Target, the bacterial hydrogenase nickel incorporation protein HypA: MHDLHEADKILKVVLAKAEENNLKQVDQIEIKLGQIEEHGEIINPDNLAFNIRNLAKGTIAADAEINIVEIGGDIWELVSIEGI

Starting nanobody (VHH), numbered sequentially along the chain: QVQLVETGGGLVQPGGSLRLSCTASGFTFRYSDMNWVRQAPGKGLEWLSGIDFIEDETYYVDSVKGRFTISRDNAKNTLYLQMNSLQPDDTAVYFCARTDIWTSRPYGYFDYWGQGTQVTVSS

Modelled complex:
């Protein structure tokens, strides 16, 4: 999937930080998304959430609610993760 | 407590090389995005380079591309900056810094950095 690169990076960060915080399950992921170009197109929130959800299958984040708020700039930010 | 300690600075002639090290403690180094930043005399902070923790992907400001190389050794909790082809304009205090917020690029929002190490390039 050519537009999966940013989703893959975000999920890897989520899983690494969940491990660092000893979470057994990730229930919520909060992301701020700027205007990031991937393969000539600006990544939109719905596609990003879809790709993260697909990649999360089989992980502790498989059932996480993914909340994305659009911001200015050309970066994304992982604001928080919550879980048990 | 979080600590970052820079070493390896010094006096070098134009065209010379130095390797800076930053030893980290008090956090899980392998899960952190890390950066090098410098401050030349009388100037503001200039971000130079970053390395993410996921795939060790590296990023550089244009003025140092091809001359500087960022790397890390997670087993030693150490960040490196190899600096080649040094010029007088590279004279500065060099800091390593941890990214405060997890972002798509490792710059702009540092929550911890060290005391710095002086690099002086003069003939």
């Amino acid at each position: 999937m050519h537009d999966l690169h940013e989703a893959d990076k975000i999920l890897k960060v989520v899983l690494a930080k969940a491990e660092e915080n000893n979470l057994k399950q990730v229930d919520q992921i909060e992301i701020k998304l700027g205007q990031i170009e991937e393969h000539g197109e600006i990544i939109n929130p719905d596609n990003l959430a879809f790709n993260i959800r697909n990649l999360a299958k089989g992980t502790i984040a498989a059932d996480a609610e993914i909340n994305i708020v659009e911001i200015g700039g050309d970066i994304w930010e992982l604001v928080s993760i919550e879980g048990i | 407590q979080v600590q970052l300690v820079e070493t390896g600075g010094g006096l070098v002639q134009p065209g010379g090389s130095l390797r800076l090290s930053c030893t980290a403690s008090g956090f899980t180094f392998r899960y952190s995005d890390m950066n090098w930043v410098r401050q030349a005399p009388g100037k503001g902070l200039e971000w130079l380079s970053g390395i993410d923790f996921i795939e060790d992907e590296t990023y550089y400001v244009d003025s140092v591309k091809g001359r500087f190389t960022i790397s890390r050794d997670n087993a030693k909790n150490t960040l490196y900056l190899q600096m080649n082809s040094l010029q007088p304009d590279d004279t500065a205090v060099y800091f390593c810094a941890r990214t405060d917020i997890w972002t798509s690029r490792p710059y702009g929002y540092f929550d911890y950095w060290g005391q710095g190490t002086q690099v002086t390039v003069s003939s």

Nothing here has been tested in the lab: the structures and all effects on binding are a model's predictions.

## Step 1: Thr28Asn, Tyr31Phe and Arg105Tyr

Together, Thr28Asn and Tyr31Phe in CDR1 and Arg105Tyr in CDR3 are computed to be unfavorable. In the starting nanobody, Thr28 hydrogen-bonds to HypA Glu20, Tyr31 rests against HypA Ala16 and Glu20 and hydrogen-bonds to Glu19, and Arg105 forms a salt bridge with HypA Asp74. The changes thus alter several partners of acidic target residues at once. The variant cannot be placed reliably on HypA, and no single change can be blamed. The starting sequence remains the working design.

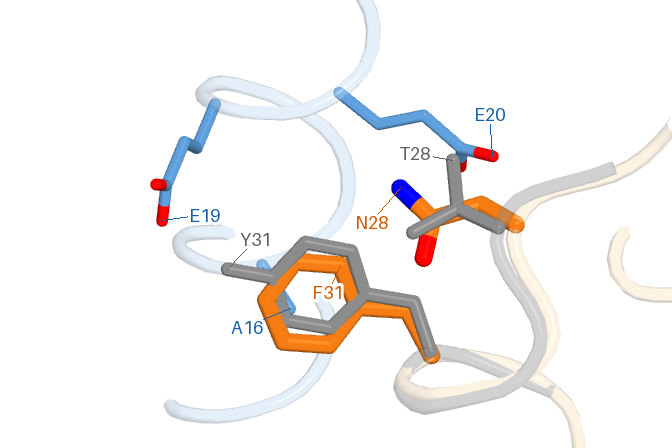
Tyr31Phe and Thr28Asn laid onto the earlier design's pose, with old side chains in gray, new ones in orange, and HypA Ala16, Glu19 and Glu20 in blue. In every panel, a dashed line is a polar contact in that particular model; the text counts only contacts that most of the models share.

## Step 2: Trp102Phe

Trp102Phe, in CDR3, is computed to be unfavorable and is dropped. The tryptophan lies against Val13 and Lys17 on a HypA helix and Leu78 on a HypA strand, and its backbone hydrogen-bonds to that of Leu78. Phenylalanine is still aromatic, but its smaller ring may fit this surface less well. Its pose is too uncertain to show which contacts suffer.

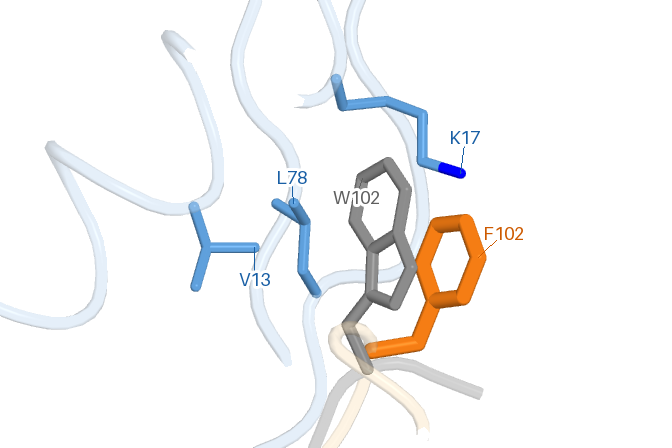
Trp102Phe beside HypA Val13, Lys17 and Leu78.

## Step 3: Trp102Leu

At the same position, Trp102Leu is computed to be favorable and enters the working design. Leucine keeps the packing against HypA Lys17 and Leu78 and the backbone bond to Leu78. It gives up HypA Val13, which binder Ile101 now touches, and binder Arg105 gains contact with HypA Ile75.

In CDR2, Asp52 loses its salt bridge to HypA Lys9 and Ile54 leaves HypA Val13, while Glu55 moves away from the like charge of HypA Asp8. Since phenylalanine and leucine are both smaller than tryptophan, size alone cannot explain their opposite outcomes. A branched aliphatic side chain may settle between helix and strand more easily than a flat ring.

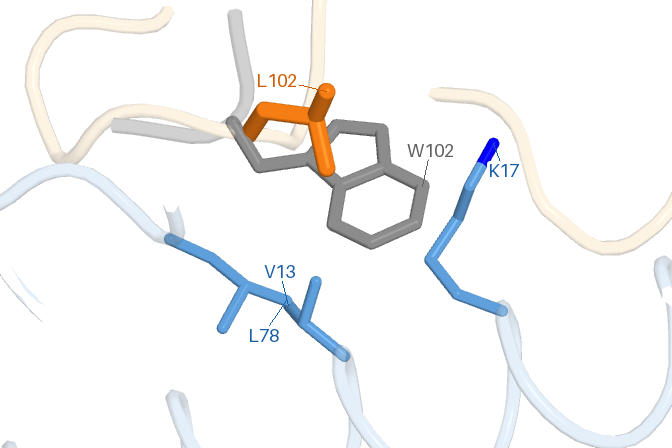
Trp102Leu beside HypA Val13, Lys17 and Leu78.

## Step 4: Thr28Lys, Asp100Ala and Thr103Ser

The combination of Thr28Lys in CDR1 with Asp100Ala and Thr103Ser in CDR3 is computed to be favorable, and all three are carried forward. Binder Lys28 lies against HypA Glu20, as the threonine did, but hydrogen-bonds to its backbone. Position 103 touches HypA Glu77 before and after, and position 100 has no lasting target contact in either form.

Elsewhere, binder Tyr31 gains a backbone hydrogen bond to HypA Lys17, binder Phe53 packs against that same lysine, and binder Asp52 recovers its salt bridge with HypA Lys9. Binder Ile101 loses HypA Val13. Adding a positive charge and removing a negative one may suit the acidic residues around the site, but the contributions cannot be separated.

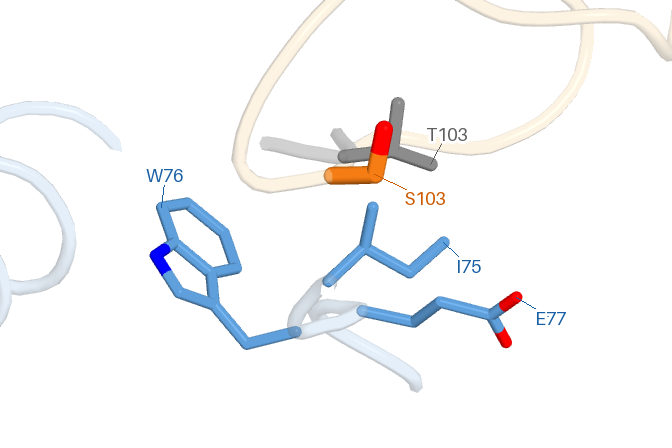
Thr103Ser near HypA Ile75, Trp76 and Glu77.

## Step 5: Tyr31Ile

The CDR1 change Tyr31Ile is computed to be strongly unfavorable, so tyrosine stays. It covers HypA Ala16 and Glu20, hydrogen-bonds to Glu19, and uses its backbone to bond to Lys17 on the same helix. Isoleucine has neither ring nor hydroxyl and probably cannot span this patch, though there is no dependable pose to confirm that.

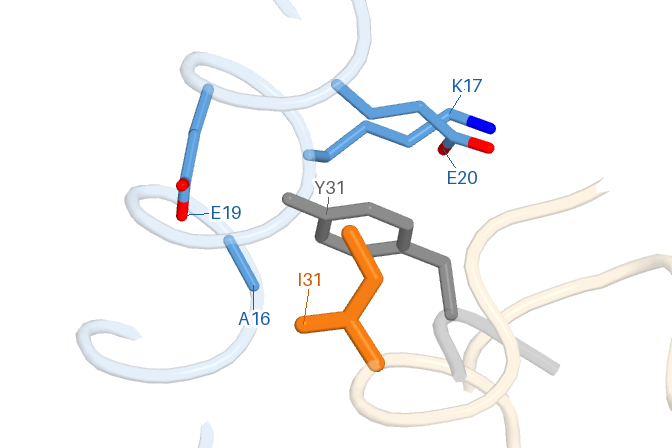
Tyr31Ile with HypA Ala16, Lys17, Glu19 and Glu20.

## Step 6: Ser104Tyr

Ser104Tyr, in CDR3, is computed to be strongly unfavorable and is set aside. The serine sits against HypA Trp76 and hydrogen-bonds to its backbone through both main chain and side chain. The serine's backbone also bonds to HypA Lys9. Such a close approach probably leaves little room for a ring, and the model finds no convincing arrangement for the variant.

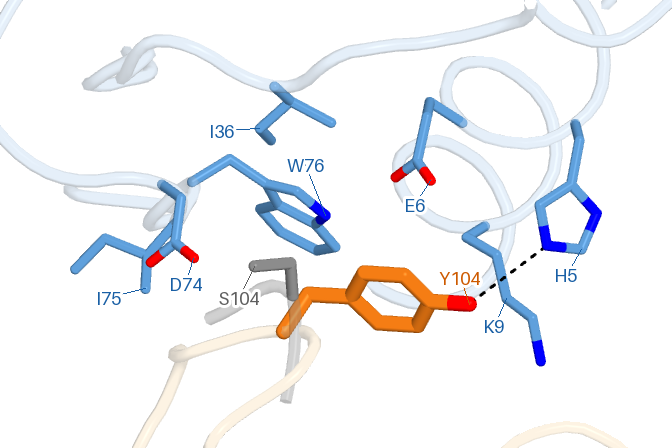
Ser104Tyr among HypA His5, Glu6, Lys9, Ile36, Asp74, Ile75 and Trp76.

## Step 7: Tyr31Leu

Tyr31Leu is computed to be unfavorable, leaving the working design as it is. Leucine touches HypA Ala16 and Glu19 but lacks the tyrosine's hydrogen bonds and its packing against HypA Glu20. Binder Lys28 also loses its bond to the backbone of that glutamate, and binder Phe53 leaves HypA Lys17.

There are gains: binder Arg98 pairs with HypA Glu20, binder Leu102 reaches HypA Val13, and binder Glu55 is no longer close to HypA Asp8. These apparently do not make up for the looser hold around position 31.

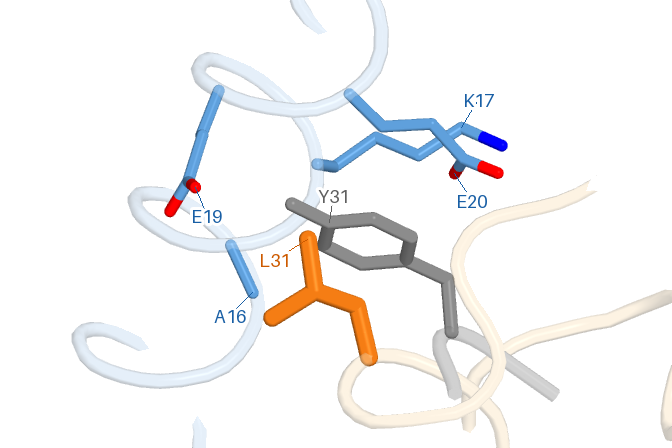
Tyr31Leu with HypA Ala16, Lys17, Glu19 and Glu20.

## Step 8: Ile54Val

In CDR2, Ile54Val is computed to be favorable and is kept. Both side chains lie against HypA Lys9, Lys12 and Val13, so the contacts do not explain the gain. Valine keeps the branch next to the backbone and is one carbon smaller, which may let it cover the same helix surface with less crowding.

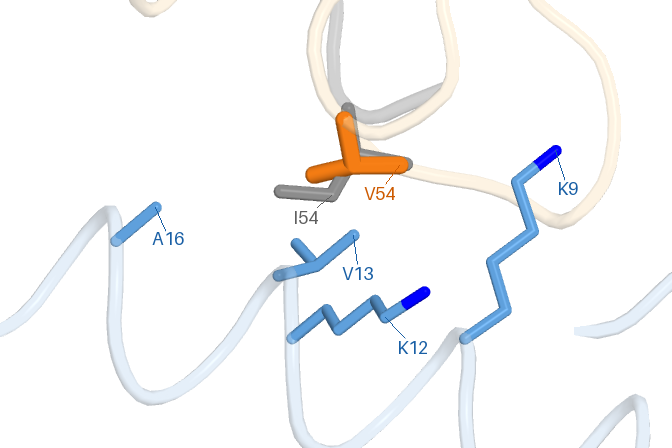
Ile54Val facing HypA Lys9, Lys12, Val13 and Ala16.

## Step 9: Lys28Gln, Arg30Tyr and Ser104Ile

Made together, Lys28Gln, Arg30Tyr and Ser104Ile are computed to be strongly unfavorable, and none is retained. In the working design, Lys28 bonds to the backbone of HypA Glu20, Arg30 forms a salt bridge with HypA Glu19, and Ser104 bonds to HypA Trp76. The variant removes two positive charges beside glutamates and replaces the small, polar serine with a bulky hydrophobic residue. Any of these could matter, and the modelled complex is too uncertain to say which.

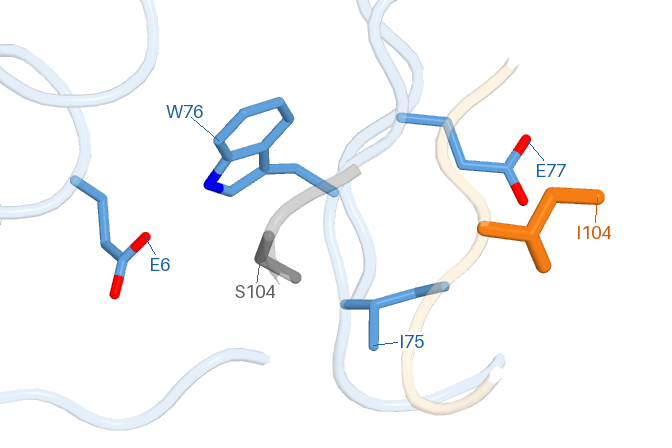
Ser104Ile laid onto the earlier design's pose, with HypA Glu6, Ile75, Trp76 and Glu77.

## Step 10: Tyr31Ile

Tried with Val54 in place, Tyr31Ile is again computed to be strongly unfavorable and is discarded. This time the contacts can be read: isoleucine still touches HypA Ala16 and Glu20, but the backbone bond to HypA Lys17 is gone. Also lost are binder Lys28's bond to HypA Glu20, binder Val54's contact with HypA Val13, and binder Glu55's salt bridge with HypA Lys12. This suggests that the tyrosine helps seat both CDR1 and CDR2 along the helix.

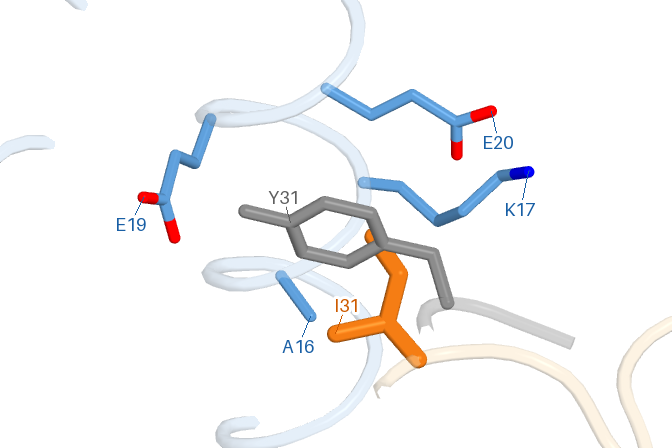
Tyr31Ile next to HypA Ala16, Lys17, Glu19 and Glu20.

## Step 11: Arg105Gly

The CDR3 change Arg105Gly is computed to be strongly unfavorable, and arginine remains. In the working design it only grazes HypA Asp74 and Ile75, yet the glycine variant has no well-defined placement. Such light contact does not account for so large an effect. Glycine may make the loop too flexible, and the positive charge near HypA Asp74 may count even without a steady salt bridge.

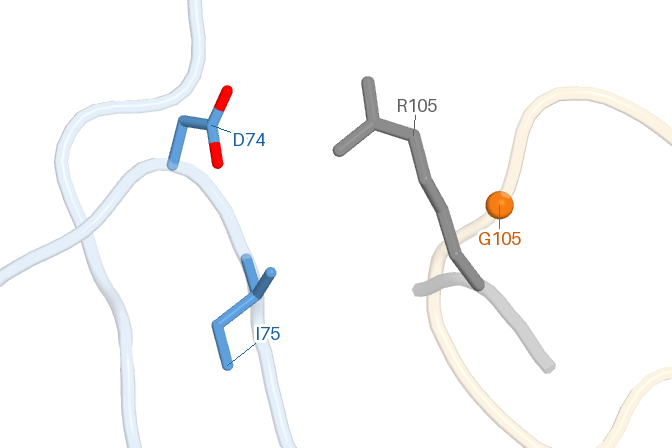
Arg105Gly near HypA Asp74 and Ile75.

## Step 12: Val54Tyr

Val54Tyr is computed to be strongly unfavorable, so the working design keeps valine. Tyrosine retains HypA Lys9 and Lys12 and reaches on to His5 and Asp8, hydrogen-bonding to the latter, but it gives up HypA Val13.

The neighboring contacts rearrange. Binder Lys28 and Arg98 form salt bridges with HypA Glu19 and Glu20 respectively, and binder Phe53 meets HypA Lys12. Meanwhile binder Lys28 loses its bond to the HypA Glu20 backbone, and binder Tyr31 loses HypA Lys17 and Glu20. The ring seems to shift the nanobody on the helix, showing how new contacts can accompany a poorer predicted fit.

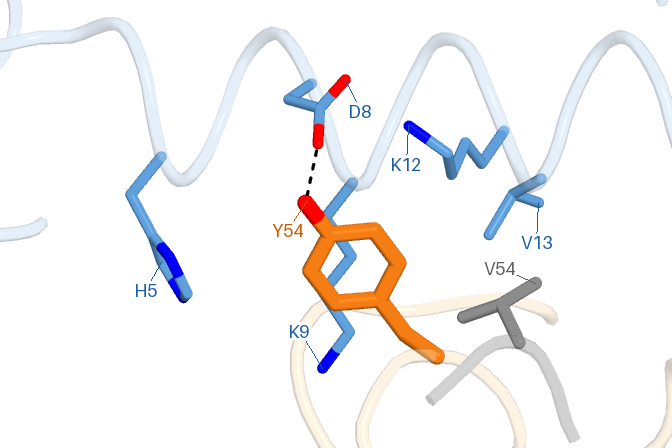
Val54Tyr with HypA His5, Asp8, Lys9, Lys12 and Val13.

## Step 13: Ser104Pro

Ser104Pro is computed to be strongly unfavorable and is not adopted. Proline has neither a backbone NH nor a hydroxyl, so it cannot donate hydrogen bonds to HypA Trp76 as serine can. No trustworthy pose emerges. Tyrosine, isoleucine and proline all lack a hydroxyl close to the backbone, which may be their shared problem, although isoleucine was tried only alongside other changes.

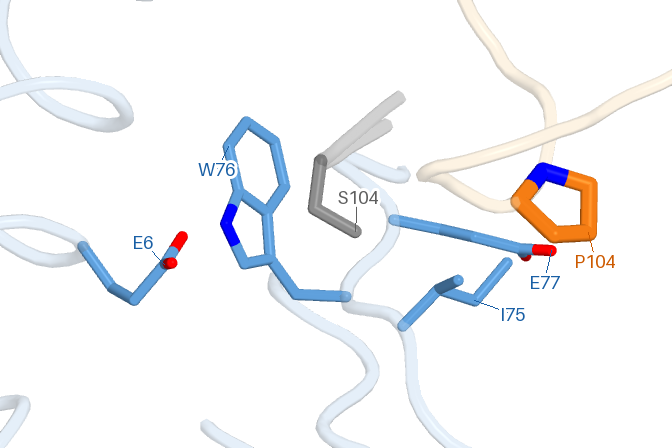
Ser104Pro laid onto the earlier design's pose, with HypA Glu6, Ile75, Trp76 and Glu77.

## Step 14: Thr99Ser

Near the base of CDR3, Thr99Ser is computed to be favorable and joins the working design. Neither residue makes a persistent contact with HypA, so the interface offers no direct explanation. Removing a methyl group might help the loop adopt its bound shape.

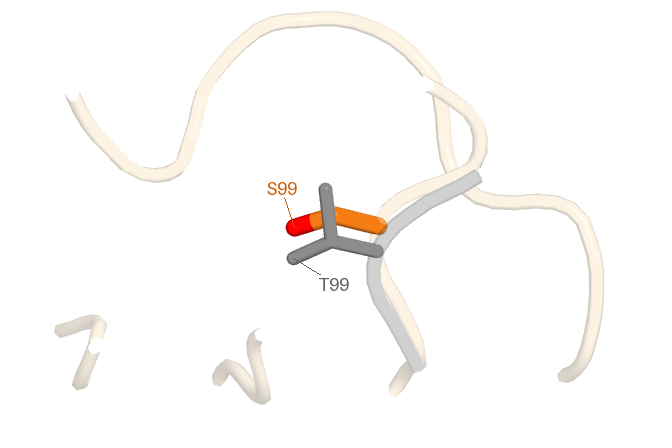
Thr99Ser, with no HypA residue close enough to be drawn.

## Step 15: Asp56Asn

Asp56Asn, in CDR2, is computed to be roughly neutral, and the working design keeps aspartate. The change removes a negative charge while preserving size. Neither side chain engages HypA steadily, which is consistent with that charge mattering little.

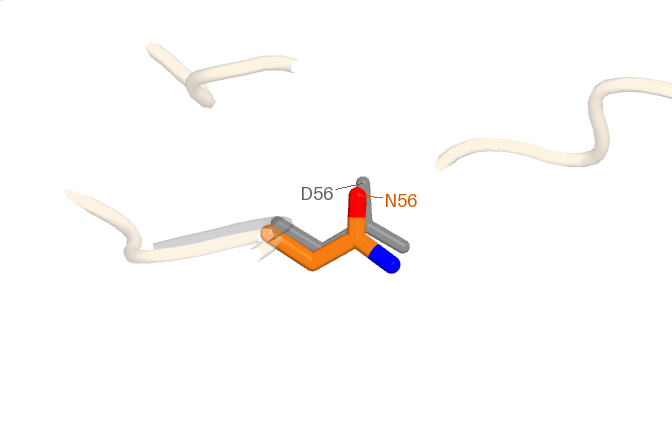
Asp56Asn, with no HypA residue near enough to show.

## Step 16: Tyr31Ile, Tyr107Glu and Tyr109Glu

As a set, Tyr31Ile and the CDR3 changes Tyr107Glu and Tyr109Glu are computed to be unfavorable and are left out. Binder Ile31 keeps HypA Ala16 and Glu20 but loses the backbone bond to HypA Lys17. Binder Glu107 gives up the tyrosine's packing against HypA Ile75, while position 109 has no stable contact either way. Binder Lys28 loses its hydrogen bond, Phe53 its contact with HypA Lys17, and Glu55 its salt bridge. Much of this resembles Tyr31Ile alone, and the effect of each glutamate is unresolved.

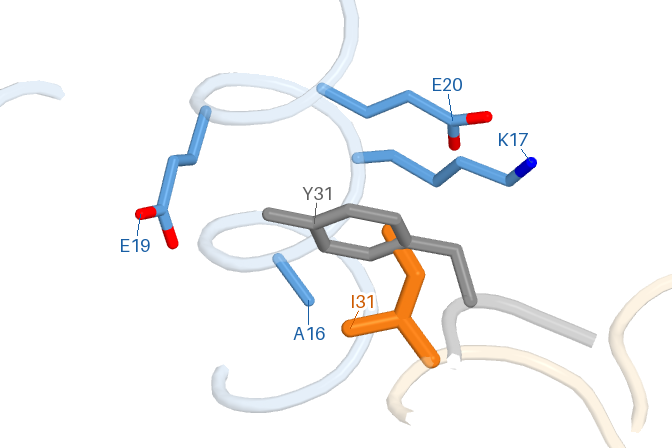
Tyr31Ile alongside HypA Ala16, Lys17, Glu19 and Glu20.

## Step 17: Tyr31Leu

With Val54 and Ser99 now present, Tyr31Leu is computed to be strongly unfavorable and is dropped. Of the tyrosine's partners, leucine keeps only HypA Ala16. Binder Lys28 no longer bonds to HypA Glu20, binder Phe53 parts from HypA Lys17, and binder Glu55 no longer pairs with HypA Lys12. The compensating contacts of step 7 do not appear, which may be why the penalty is larger.

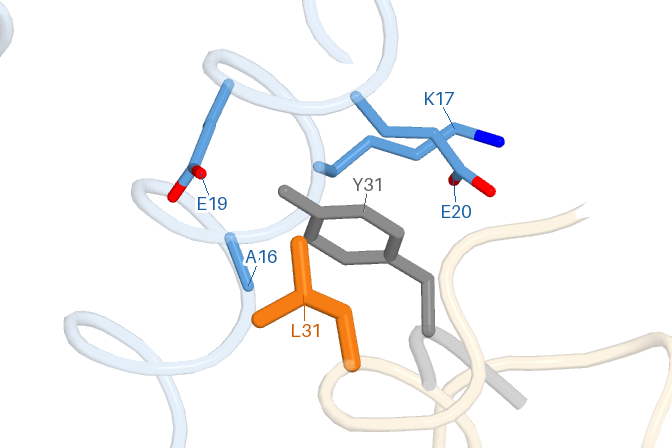
Tyr31Leu alongside HypA Ala16, Lys17, Glu19 and Glu20.

## Step 18: Tyr31Ile

On its own in this same working design, Tyr31Ile is computed to be strongly unfavorable, and tyrosine is retained. Packing against HypA Ala16 and Glu20 survives, but the backbone bond to HypA Lys17 does not. Binder Lys28 loses its bond to HypA Glu20, and binder Phe53 and Val54 lose HypA Lys17 and Val13 respectively. An aliphatic residue can evidently touch this patch without supporting the surrounding contacts as tyrosine does.

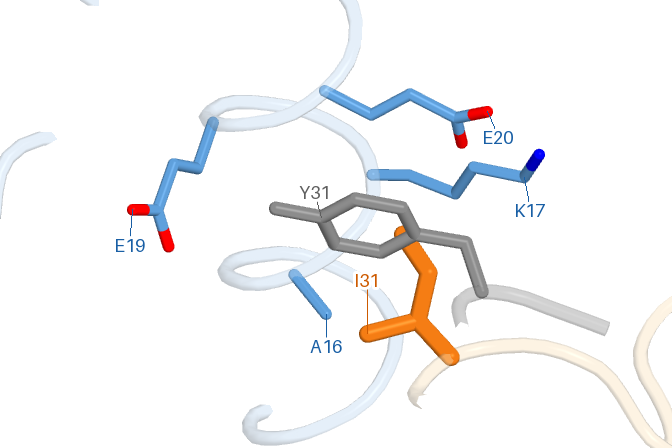
Tyr31Ile facing HypA Ala16, Lys17, Glu19 and Glu20.

## Step 19: Val54Leu

Val54Leu is computed to be unfavorable, so valine stays. Where valine meets HypA Lys9, Lys12 and Val13, leucine meets only Lys12. Binder Glu55 escapes the like charge of HypA Asp8 but loses its salt bridge with HypA Lys12, and binder Tyr59 loses its hydrogen bond to HypA Lys9. As isoleucine, leucine and tyrosine all trail valine, this spot appears to prefer a compact side chain.

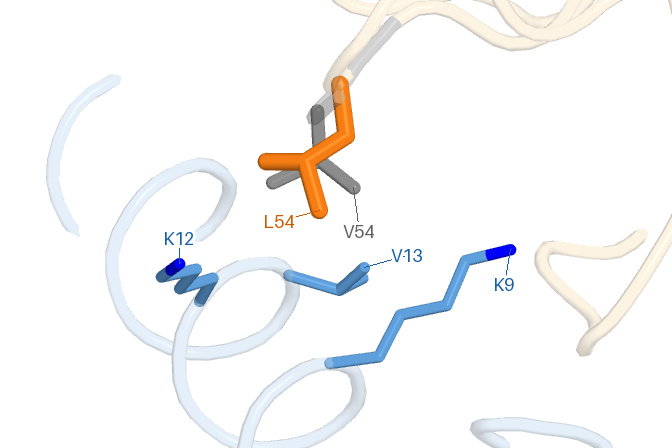
Val54Leu facing HypA Lys9, Lys12 and Val13.

## The final design

The best design overall is the working design from step 14: QVQLVETGGGLVQPGGSLRLSCTASGFKFRYSDMNWVRQAPGKGLEWLSGIDFVEDETYYVDSVKGRFTISRDNAKNTLYLQMNSLQPDDTAVYFCARSAILSSRPYGYFDYWGQGTQVTVSS

It carries Thr28Lys, Ile54Val, Thr99Ser, Asp100Ala, Trp102Leu and Thr103Ser. Together these are computed to be strongly favorable relative to the start, and the interface is predicted with confidence.

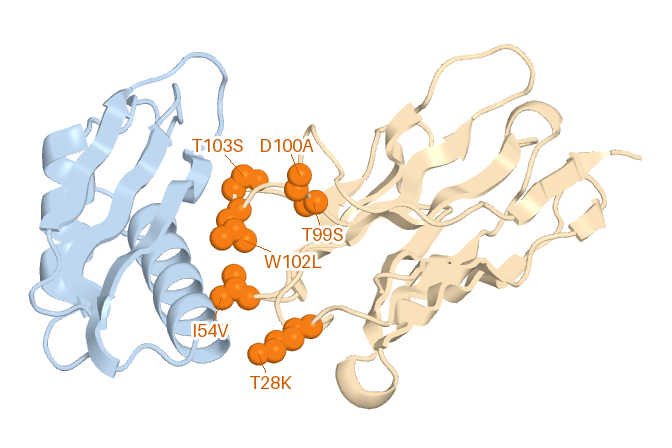
The whole final complex, with HypA in pale blue, the nanobody in pale orange, and side chains that differ from the start as orange spheres.

## What HypA wants from a binder

The predictions favor a binder that lays CDR1 and CDR2 along the HypA helix from Lys9 to Glu20, while CDR3 pairs backbone to backbone with the HypA strand at Trp76 and Leu78.

Along the helix, they favor tyrosine at binder position 31 and a compact valine at 54, with binder Phe53 covering HypA Val13, Ala16 and Lys17. Polar partners follow the target's charges: binder Asp52, Glu55 and Tyr59 meet HypA Lys9 and Lys12, and binder Lys28 sits by HypA Glu20. Positions 52, 53, 55 and 59 were never varied, and Lys28 arrived in a group, so the case for these rests mainly on modelled contacts.

Along the strand, they favor leucine at binder position 102, a small hydrogen-bonding serine at 104, and arginine at 105 near HypA Asp74. Binder Ile101 and Ser103 lie against HypA Glu77, and binder Tyr107 against HypA Ile75. Serine is preferred to threonine at binder position 99 despite making no steady contact.

The predictions argue against isoleucine or leucine at 31, larger residues at 54, aromatic rings at 102, tyrosine or proline at 104, and glycine at 105. They favor modest trimming at 54, 99 and 102 that leaves binder Tyr31 and the hydrogen bonds to the HypA strand intact.